Interviewer: What surface of the target does the binder cover?

Designer: It covers a patch of strands and the loops and helices around them, where exposed hydrophobic side chains lie among lysines and arginines. The target is a pyridoxamine 5'-phosphate oxidase N-terminal domain-containing protein from Mycobacteriales.

Interviewer: The target's sequence is: MSETVGAIAESTYVMLTTYRKNGTAVPTPLWAARDGDDLVMWTVGDSWKVKRLRRDNRVLVQTCDARGKKTSGPEVAGIGEVIDDSSRAADLIVKKYGILGRLTVWGSRIRRGADATVEIRVRDVV

The starting design, a 72-residue minibinder, is: QITLKEITEAIIYNIIQDMDAKFNVPYEDLDNPNVKPQGDSPDDIDEYDKKEFKMYIKMYKFFQRLLDILEQ

What kind of evidence ranks its variants?

Designer: Every structure and outcome is computed, and none of these binders has been made or measured. Each trial alters the incumbent, the best design so far, and is compared with it.

Interviewer: What does Gln64Ser do in the binder's second helix?

Designer: Predicted affinity is higher, and this variant becomes the incumbent. Glutamine lies against target Arg67 and hydrogen-bonds to it. Serine keeps a hydrogen bond and adds one involving backbone, while binder Ile12 gains contact with the same arginine and binder Glu28 with target Pro27. The shorter side chain may let the arginine settle closer.

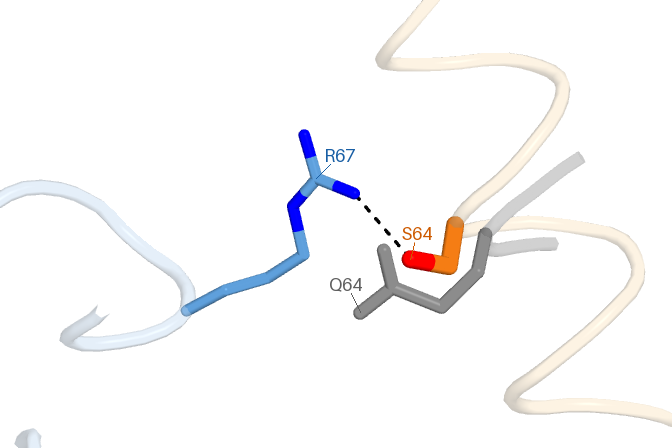
Gln64Ser beside target Arg67, with the old side chain in gray, the new one in orange and the target's residues in blue. These views use one predicted model apiece and draw its polar contacts as dashes; the discussion ignores those that don't recur across predictions.

Interviewer: And Gln17Glu, in the first helix?

Designer: Predicted affinity is about the same, so the incumbent stays. Glutamine touches target Leu30 and hydrogen-bonds to Lys49 and the Pro29 backbone. Glutamate instead bonds to target Thr43 and the Val44 backbone, and forms a salt bridge with Lys49. One polar network seems to replace another of similar worth.

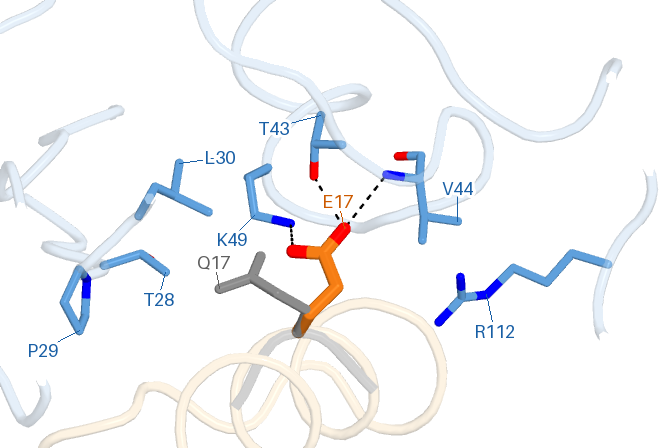
Gln17Glu among target Pro29, Leu30, Thr43, Val44 and Lys49.

Interviewer: How does Asn14Tyr fare on that helix?

Designer: It is expected to be a weaker binder and is set aside. Asparagine hydrogen-bonds to target Thr104, whereas tyrosine finds no lasting partner, and binder Ala10 loses contact with target Trp31. A small polar side chain appears to fit better than a ring.

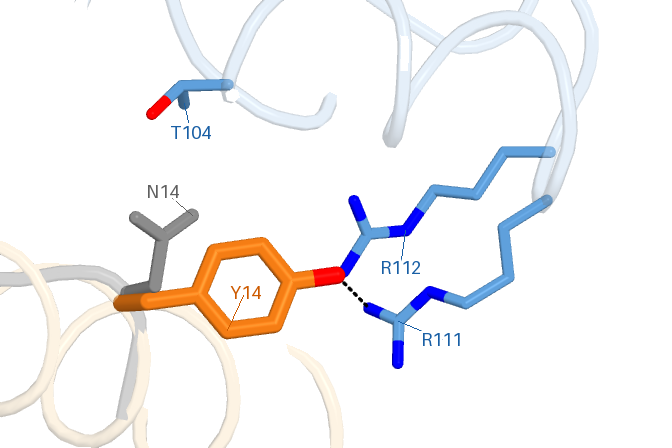
Asn14Tyr with target Thr104, Arg111 and Arg112.

Interviewer: What about Asp20Val, farther along?

Designer: Predicted affinity is lower, so aspartate stays. Its carboxylate forms salt bridges with target Lys49 and Arg52, while valine only grazes the surface. Binder Gln17 also loses its hydrogen bond to target Lys49. Removing an acid from this basic patch is the likely cost.

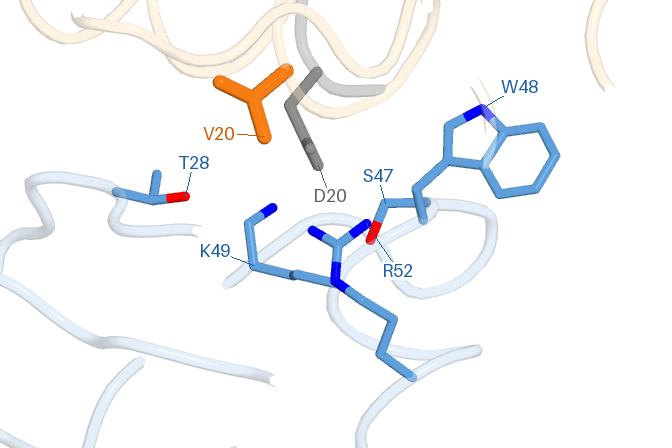
Asp20Val near target Trp48, Lys49 and Arg52.

Interviewer: Suppose Ile12Asp, Gln17Phe and Leu67Gln come together.

Designer: That design is expected to be a much weaker binder and is dropped. Phenylalanine lies against target Trp42, Thr43, Val44 and Arg112, but cannot supply glutamine's hydrogen bonds. Binder positions 12 and 67 still touch target Arg67, now with polar side chains. Lost hydrogen bonding and poorer hydrophobic packing could both contribute.

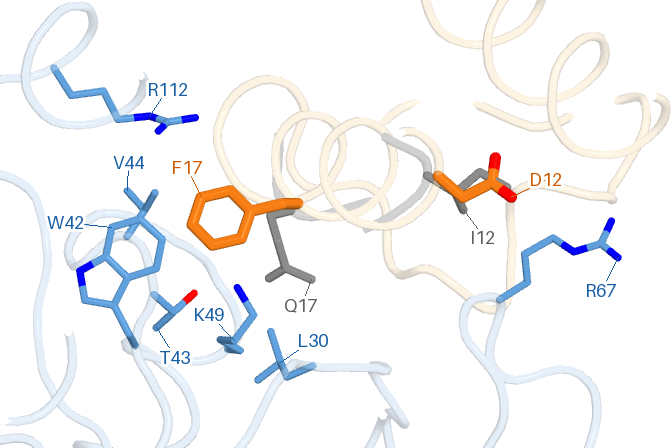
Gln17Phe and Ile12Asp with target Trp42, Thr43, Val44, Arg67 and Arg112.

Interviewer: And Tyr13Leu with Gln17Glu and Asp46Ile?

Designer: Predicted affinity is much higher, and all three enter the incumbent. Leucine keeps the old ring's contacts with the target's Tyr13 and Trp31, trading Leu30 for Pro29. Glutamate again engages target Thr43, Val44 and Lys49. In the binder's loop, isoleucine reaches target Trp48, where aspartate has no stable contact. Since Gln17Glu alone makes little difference, the hydrophobic changes plausibly matter, but their shares and any cooperation with glutamate are unresolved.

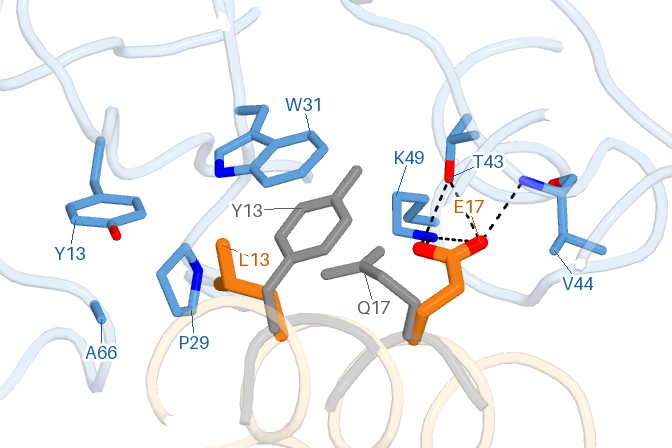
Gln17Glu and Tyr13Leu with target Tyr13, Pro29, Trp31, Thr43, Val44 and Lys49.

Interviewer: What follows from Glu9Tyr, Asp20Glu and Leu67Phe?

Designer: A much weaker binder is expected, so none is kept. Tyrosine still touches target Tyr13 and Ala66 but lacks glutamate's hydrogen bond to the former. Binder Glu20 adds a salt bridge to target Arg52, and phenylalanine, like leucine, rests on target Arg67. Elsewhere, packing against target Val26, Thr28 and Val44 is reduced, suggesting that the larger side chains together shift the fit.

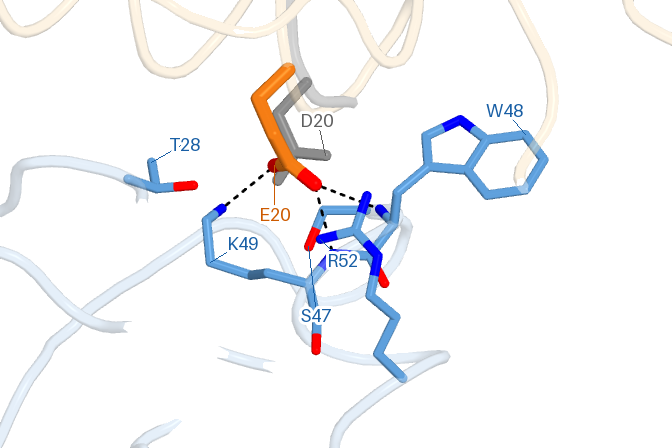
Asp20Glu beside target Trp48, Lys49 and Arg52.

Interviewer: Take Tyr27Leu, Gly39Tyr and Asp44Phe, all in the binder's loop.

Designer: Together they give lower predicted affinity, and the incumbent stands. Leucine retains part of tyrosine's footprint but loses target Pro27, Thr28 and the hydrogen bond to the Gly68 backbone. Binder Tyr39 finds no steady partner where glycine skims target Trp48, and binder Phe44 touches that tryptophan as aspartate does. No single change can be blamed.

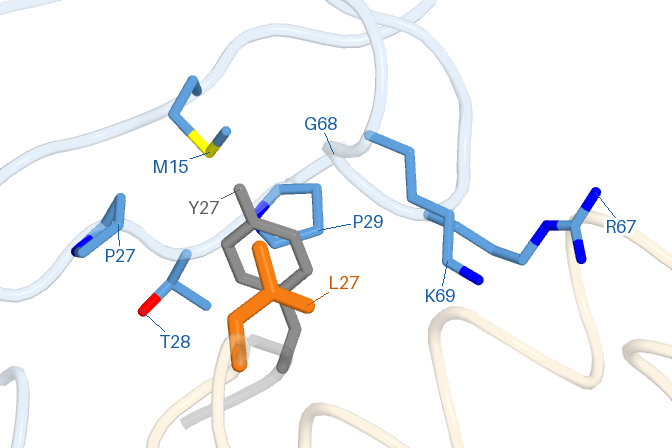
Tyr27Leu among target Met15, Pro27, Thr28, Pro29 and Gly68.

Interviewer: What does Glu17Ser do alone?

Designer: It lowers predicted affinity, so glutamate remains. Serine only brushes target Thr43 and Lys49, giving up the hydrogen bonds and salt bridge, and binder Asp20 loses its hold on target Trp48. Given glutamine's earlier parity with glutamate, reach and hydrogen bonding probably matter more here than charge.

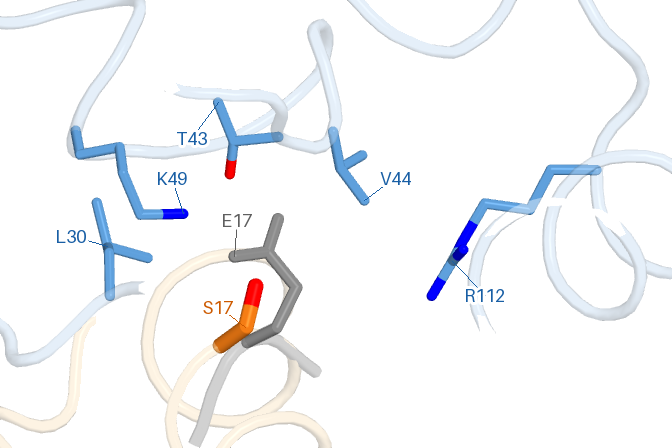
Glu17Ser with target Thr43, Val44 and Lys49.

Interviewer: And Asn24Gly, just past the first helix?

Designer: This is expected to be a stronger binder, and it becomes the incumbent. Asparagine rests on target Trp48 and hydrogen-bonds to Arg52, while glycine hardly reaches the tryptophan. Contacts are lost, so they don't explain the gain. Glycine may allow a more comfortable backbone turn out of the helix.

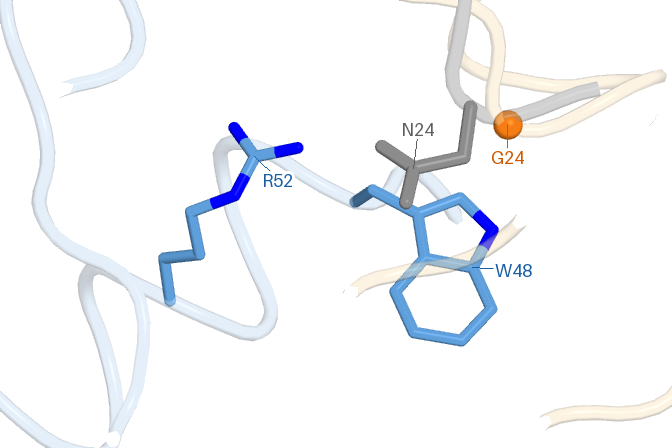
Asn24Gly near target Trp48 and Arg52.

Interviewer: How about Asp44His?

Designer: Predicted affinity is lower, and the change is discarded. Aspartate sits against target Trp48, which histidine scarcely meets, and binder Asp40 stops packing against target Arg52. A small acid may hold this loop better beside a basic surface.

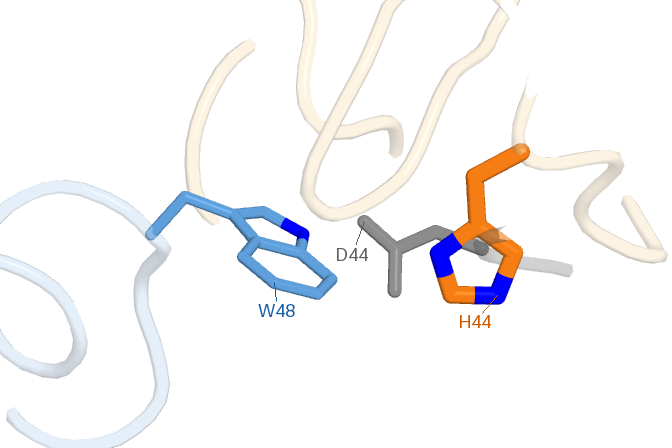
Asp44His beside target Trp48.

Interviewer: What comes of Ile2Gly, Tyr27Glu and Asp44Lys?

Designer: The combination is expected to be a weaker binder and goes no further. Near the binder's amino terminus, glycine gives up isoleucine's hydrophobic contact with target Ile99 and Leu100. Glutamate covers less surface than tyrosine, though it pairs with target Lys69, and lysine loses aspartate's contact with target Trp48. Any of these losses could contribute.

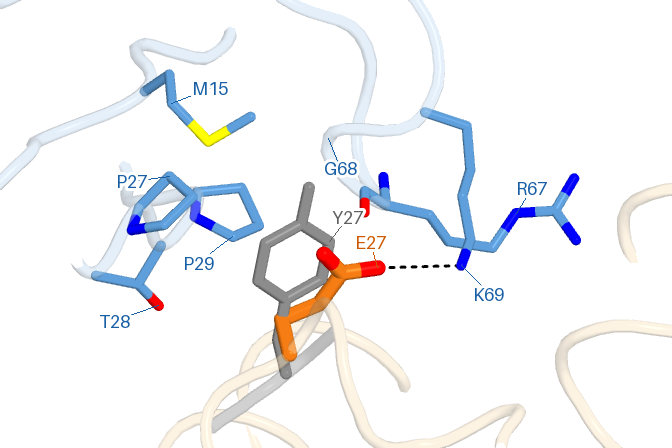
Tyr27Glu with target Met15, Pro29, Arg67 and Lys69.

Interviewer: And the loop change Glu28Asp?

Designer: Predicted affinity is essentially unchanged, and the incumbent keeps glutamate. The shorter acid nearly loses contact with target Pro27, which suggests that this contact contributes little.

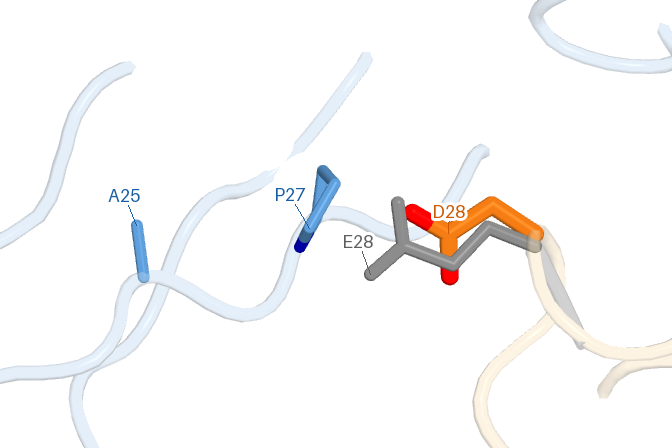
Glu28Asp near target Ala25 and Pro27.

Interviewer: Where do Asp20Glu, Ile46Tyr and Ser64Tyr leave the design?

Designer: With much lower predicted affinity, so none carries forward. Glutamate keeps aspartate's contacts and again adds a salt bridge to target Arg52. Binder Tyr46 loses isoleucine's contact with target Trp48, while binder Tyr64 leans on target Arg67 without serine's backbone hydrogen bond. The rings may be too bulky, though the longer acid could also be at fault.

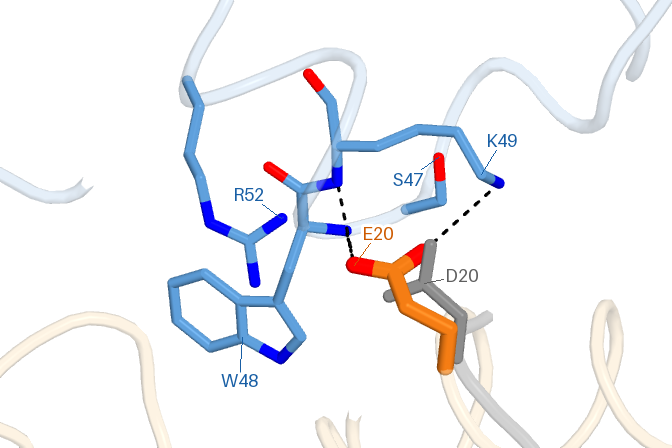
Asp20Glu with target Ser47, Trp48, Lys49 and Arg52.

Interviewer: What about Asp20Val, Ala21Val and Tyr27Asn?

Designer: Predicted affinity is far lower, and the incumbent holds. Binder Val20 forfeits the salt bridge to target Lys49 and hydrogen bonds to the backbone there and at Trp48. Binder Val21 keeps alanine's contacts with target Val44 and Ser47. Asparagine retains only target Pro29 from tyrosine's packing and bonds to the Arg67 backbone. Asp20Val is a reasonable suspect, being unfavorable alone in an earlier incumbent.

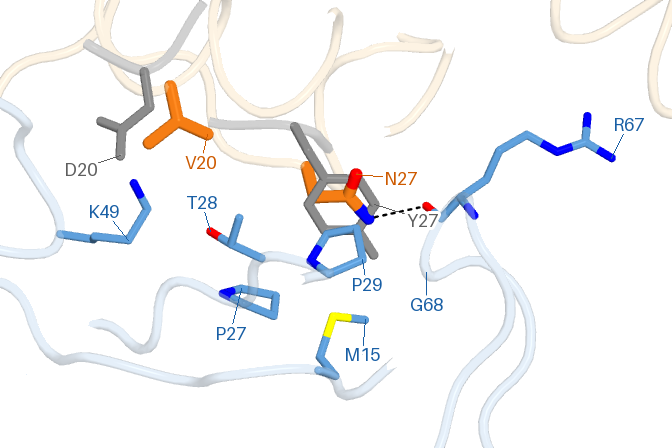
Tyr27Asn and Asp20Val with target Pro29, Lys49, Arg67 and Gly68.

Interviewer: Consider Ala10Gln, Leu13Lys and Leu67Phe.

Designer: These are expected to make a far weaker binder and are left behind. Glutamine exchanges alanine's packing against target Trp31 and Leu100 for a hydrogen bond to Thr104. Lysine stays against target Tyr13 and Trp31 but loses Pro29, and phenylalanine preserves contact with target Arg67. Putting polar groups on a hydrophobic patch may be costly, although no change is isolated.

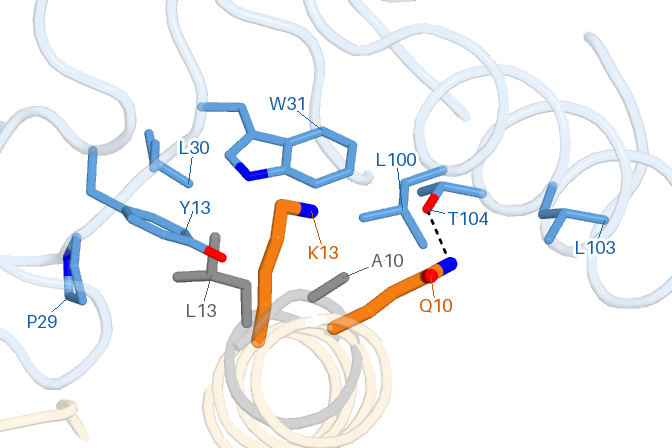
Leu13Lys and Ala10Gln among target Tyr13, Pro29, Trp31, Leu100 and Thr104.

Interviewer: What happens with Tyr27Val by itself?

Designer: Predicted affinity stays about level, and tyrosine is retained. Its ring spans target Met15, Pro27, Thr28, Pro29, Arg67 and Gly68, whereas valine touches only Pro29 and loses the hydrogen bond to the Gly68 backbone. The contacts don't account for this tolerance. It cautions against blaming the earlier combinations simply on losing tyrosine.

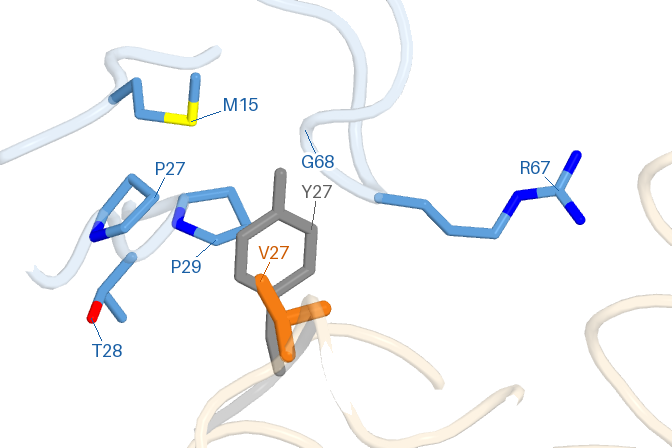
Tyr27Val with target Met15, Pro27, Thr28, Pro29, Arg67 and Gly68.

Interviewer: And Gly24Phe?

Designer: A weaker binder is expected, so glycine stays. Phenylalanine makes fuller contact with target Trp48, but binder Asp44 loses that same residue, and binder Ala21 and Pro26 come away from target Ser47 and Val26, respectively. With glycine ahead of both asparagine and phenylalanine, backbone freedom or lack of bulk seems to count more than direct contact.

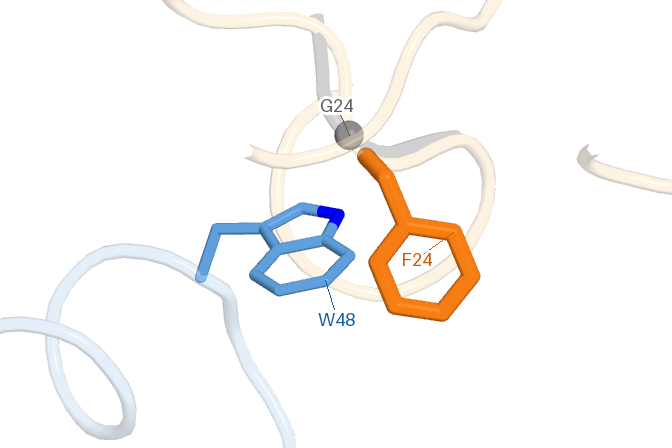
Gly24Phe beside target Trp48.

Interviewer: How do Tyr27Met, Asp40Tyr and Tyr60Gln fare?

Designer: Their predicted affinity is much lower, leaving the incumbent in place. Methionine keeps much of tyrosine's packing without its hydrogen bond. In the loop, binder Tyr40 makes a backbone hydrogen bond with target Arg20 and touches Trp48 and Lys51, but loses aspartate's salt bridges to Arg20 and Arg52. In the second helix, binder Gln60 loses a faint contact with target Arg67. The missing salt bridges are a plausible cause, though unproven.

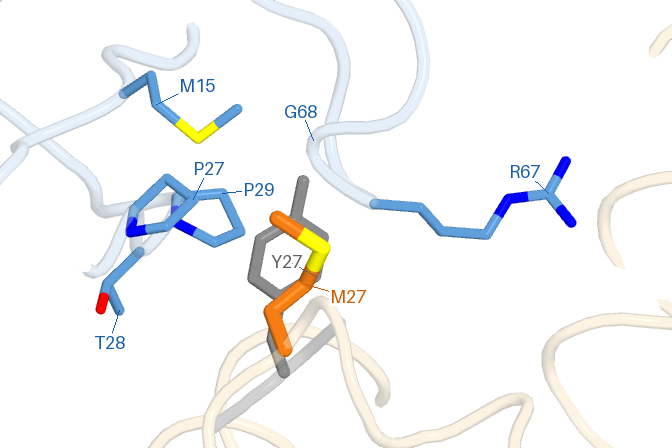
Tyr27Met among target Met15, Pro27, Pro29 and Gly68.

Interviewer: Which design is best overall?

Designer: The one carrying Tyr13Leu, Gln17Glu, Asn24Gly, Asp46Ile and Gln64Ser. It is expected to be a much stronger binder than the start, and its interface is modelled with confidence. Its sequence is: QITLKEITEAIILNIIEDMDAKFGVPYEDLDNPNVKPQGDSPDDIIEYDKKEFKMYIKMYKFFSRLLDILEQ

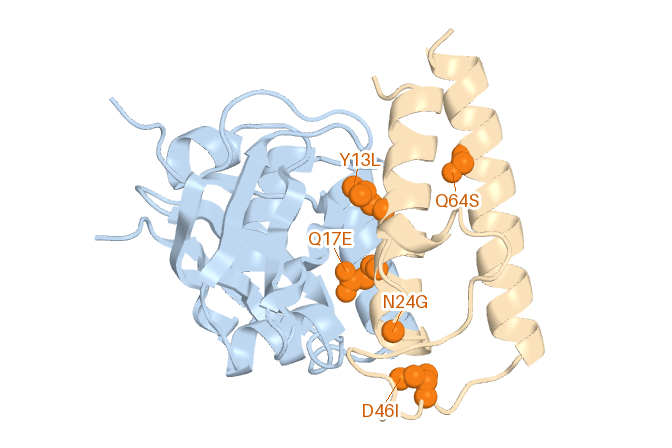
The whole final complex, with the target in pale blue, the binder in pale orange and side chains that differ from the start as orange spheres.

Interviewer: What does this target want from a binder?

Designer: The predictions favor a first helix that is hydrophobic in one stretch and polar in the next. Binder Ala10 and Leu13 cover the patch around target Trp31, and binder Asn14 supplies a small hydrogen-bonding group for target Thr104. Binder position 17 needs a polar side chain with the reach of glutamate or glutamine, and position 20 does best with aspartate facing target Lys49.

In the binder's loop, they favor glycine at 24 and aspartate at 44. Isoleucine at 46 against target Trp48, and aspartate at 40 against target Arg20 and Arg52, have support only from combined changes. In the second helix, a small serine at 64 suits target Arg67. Binder position 27 tolerates valine despite tyrosine's broad footprint, and 28 accepts either acid.

The predictions argue against rings at binder positions 14, 24 and 44, shortening 17 to serine, and replacing the acid at 20 with valine. More tentatively, they discourage polar groups on the patch around target Trp31 and added bulk around target Arg67.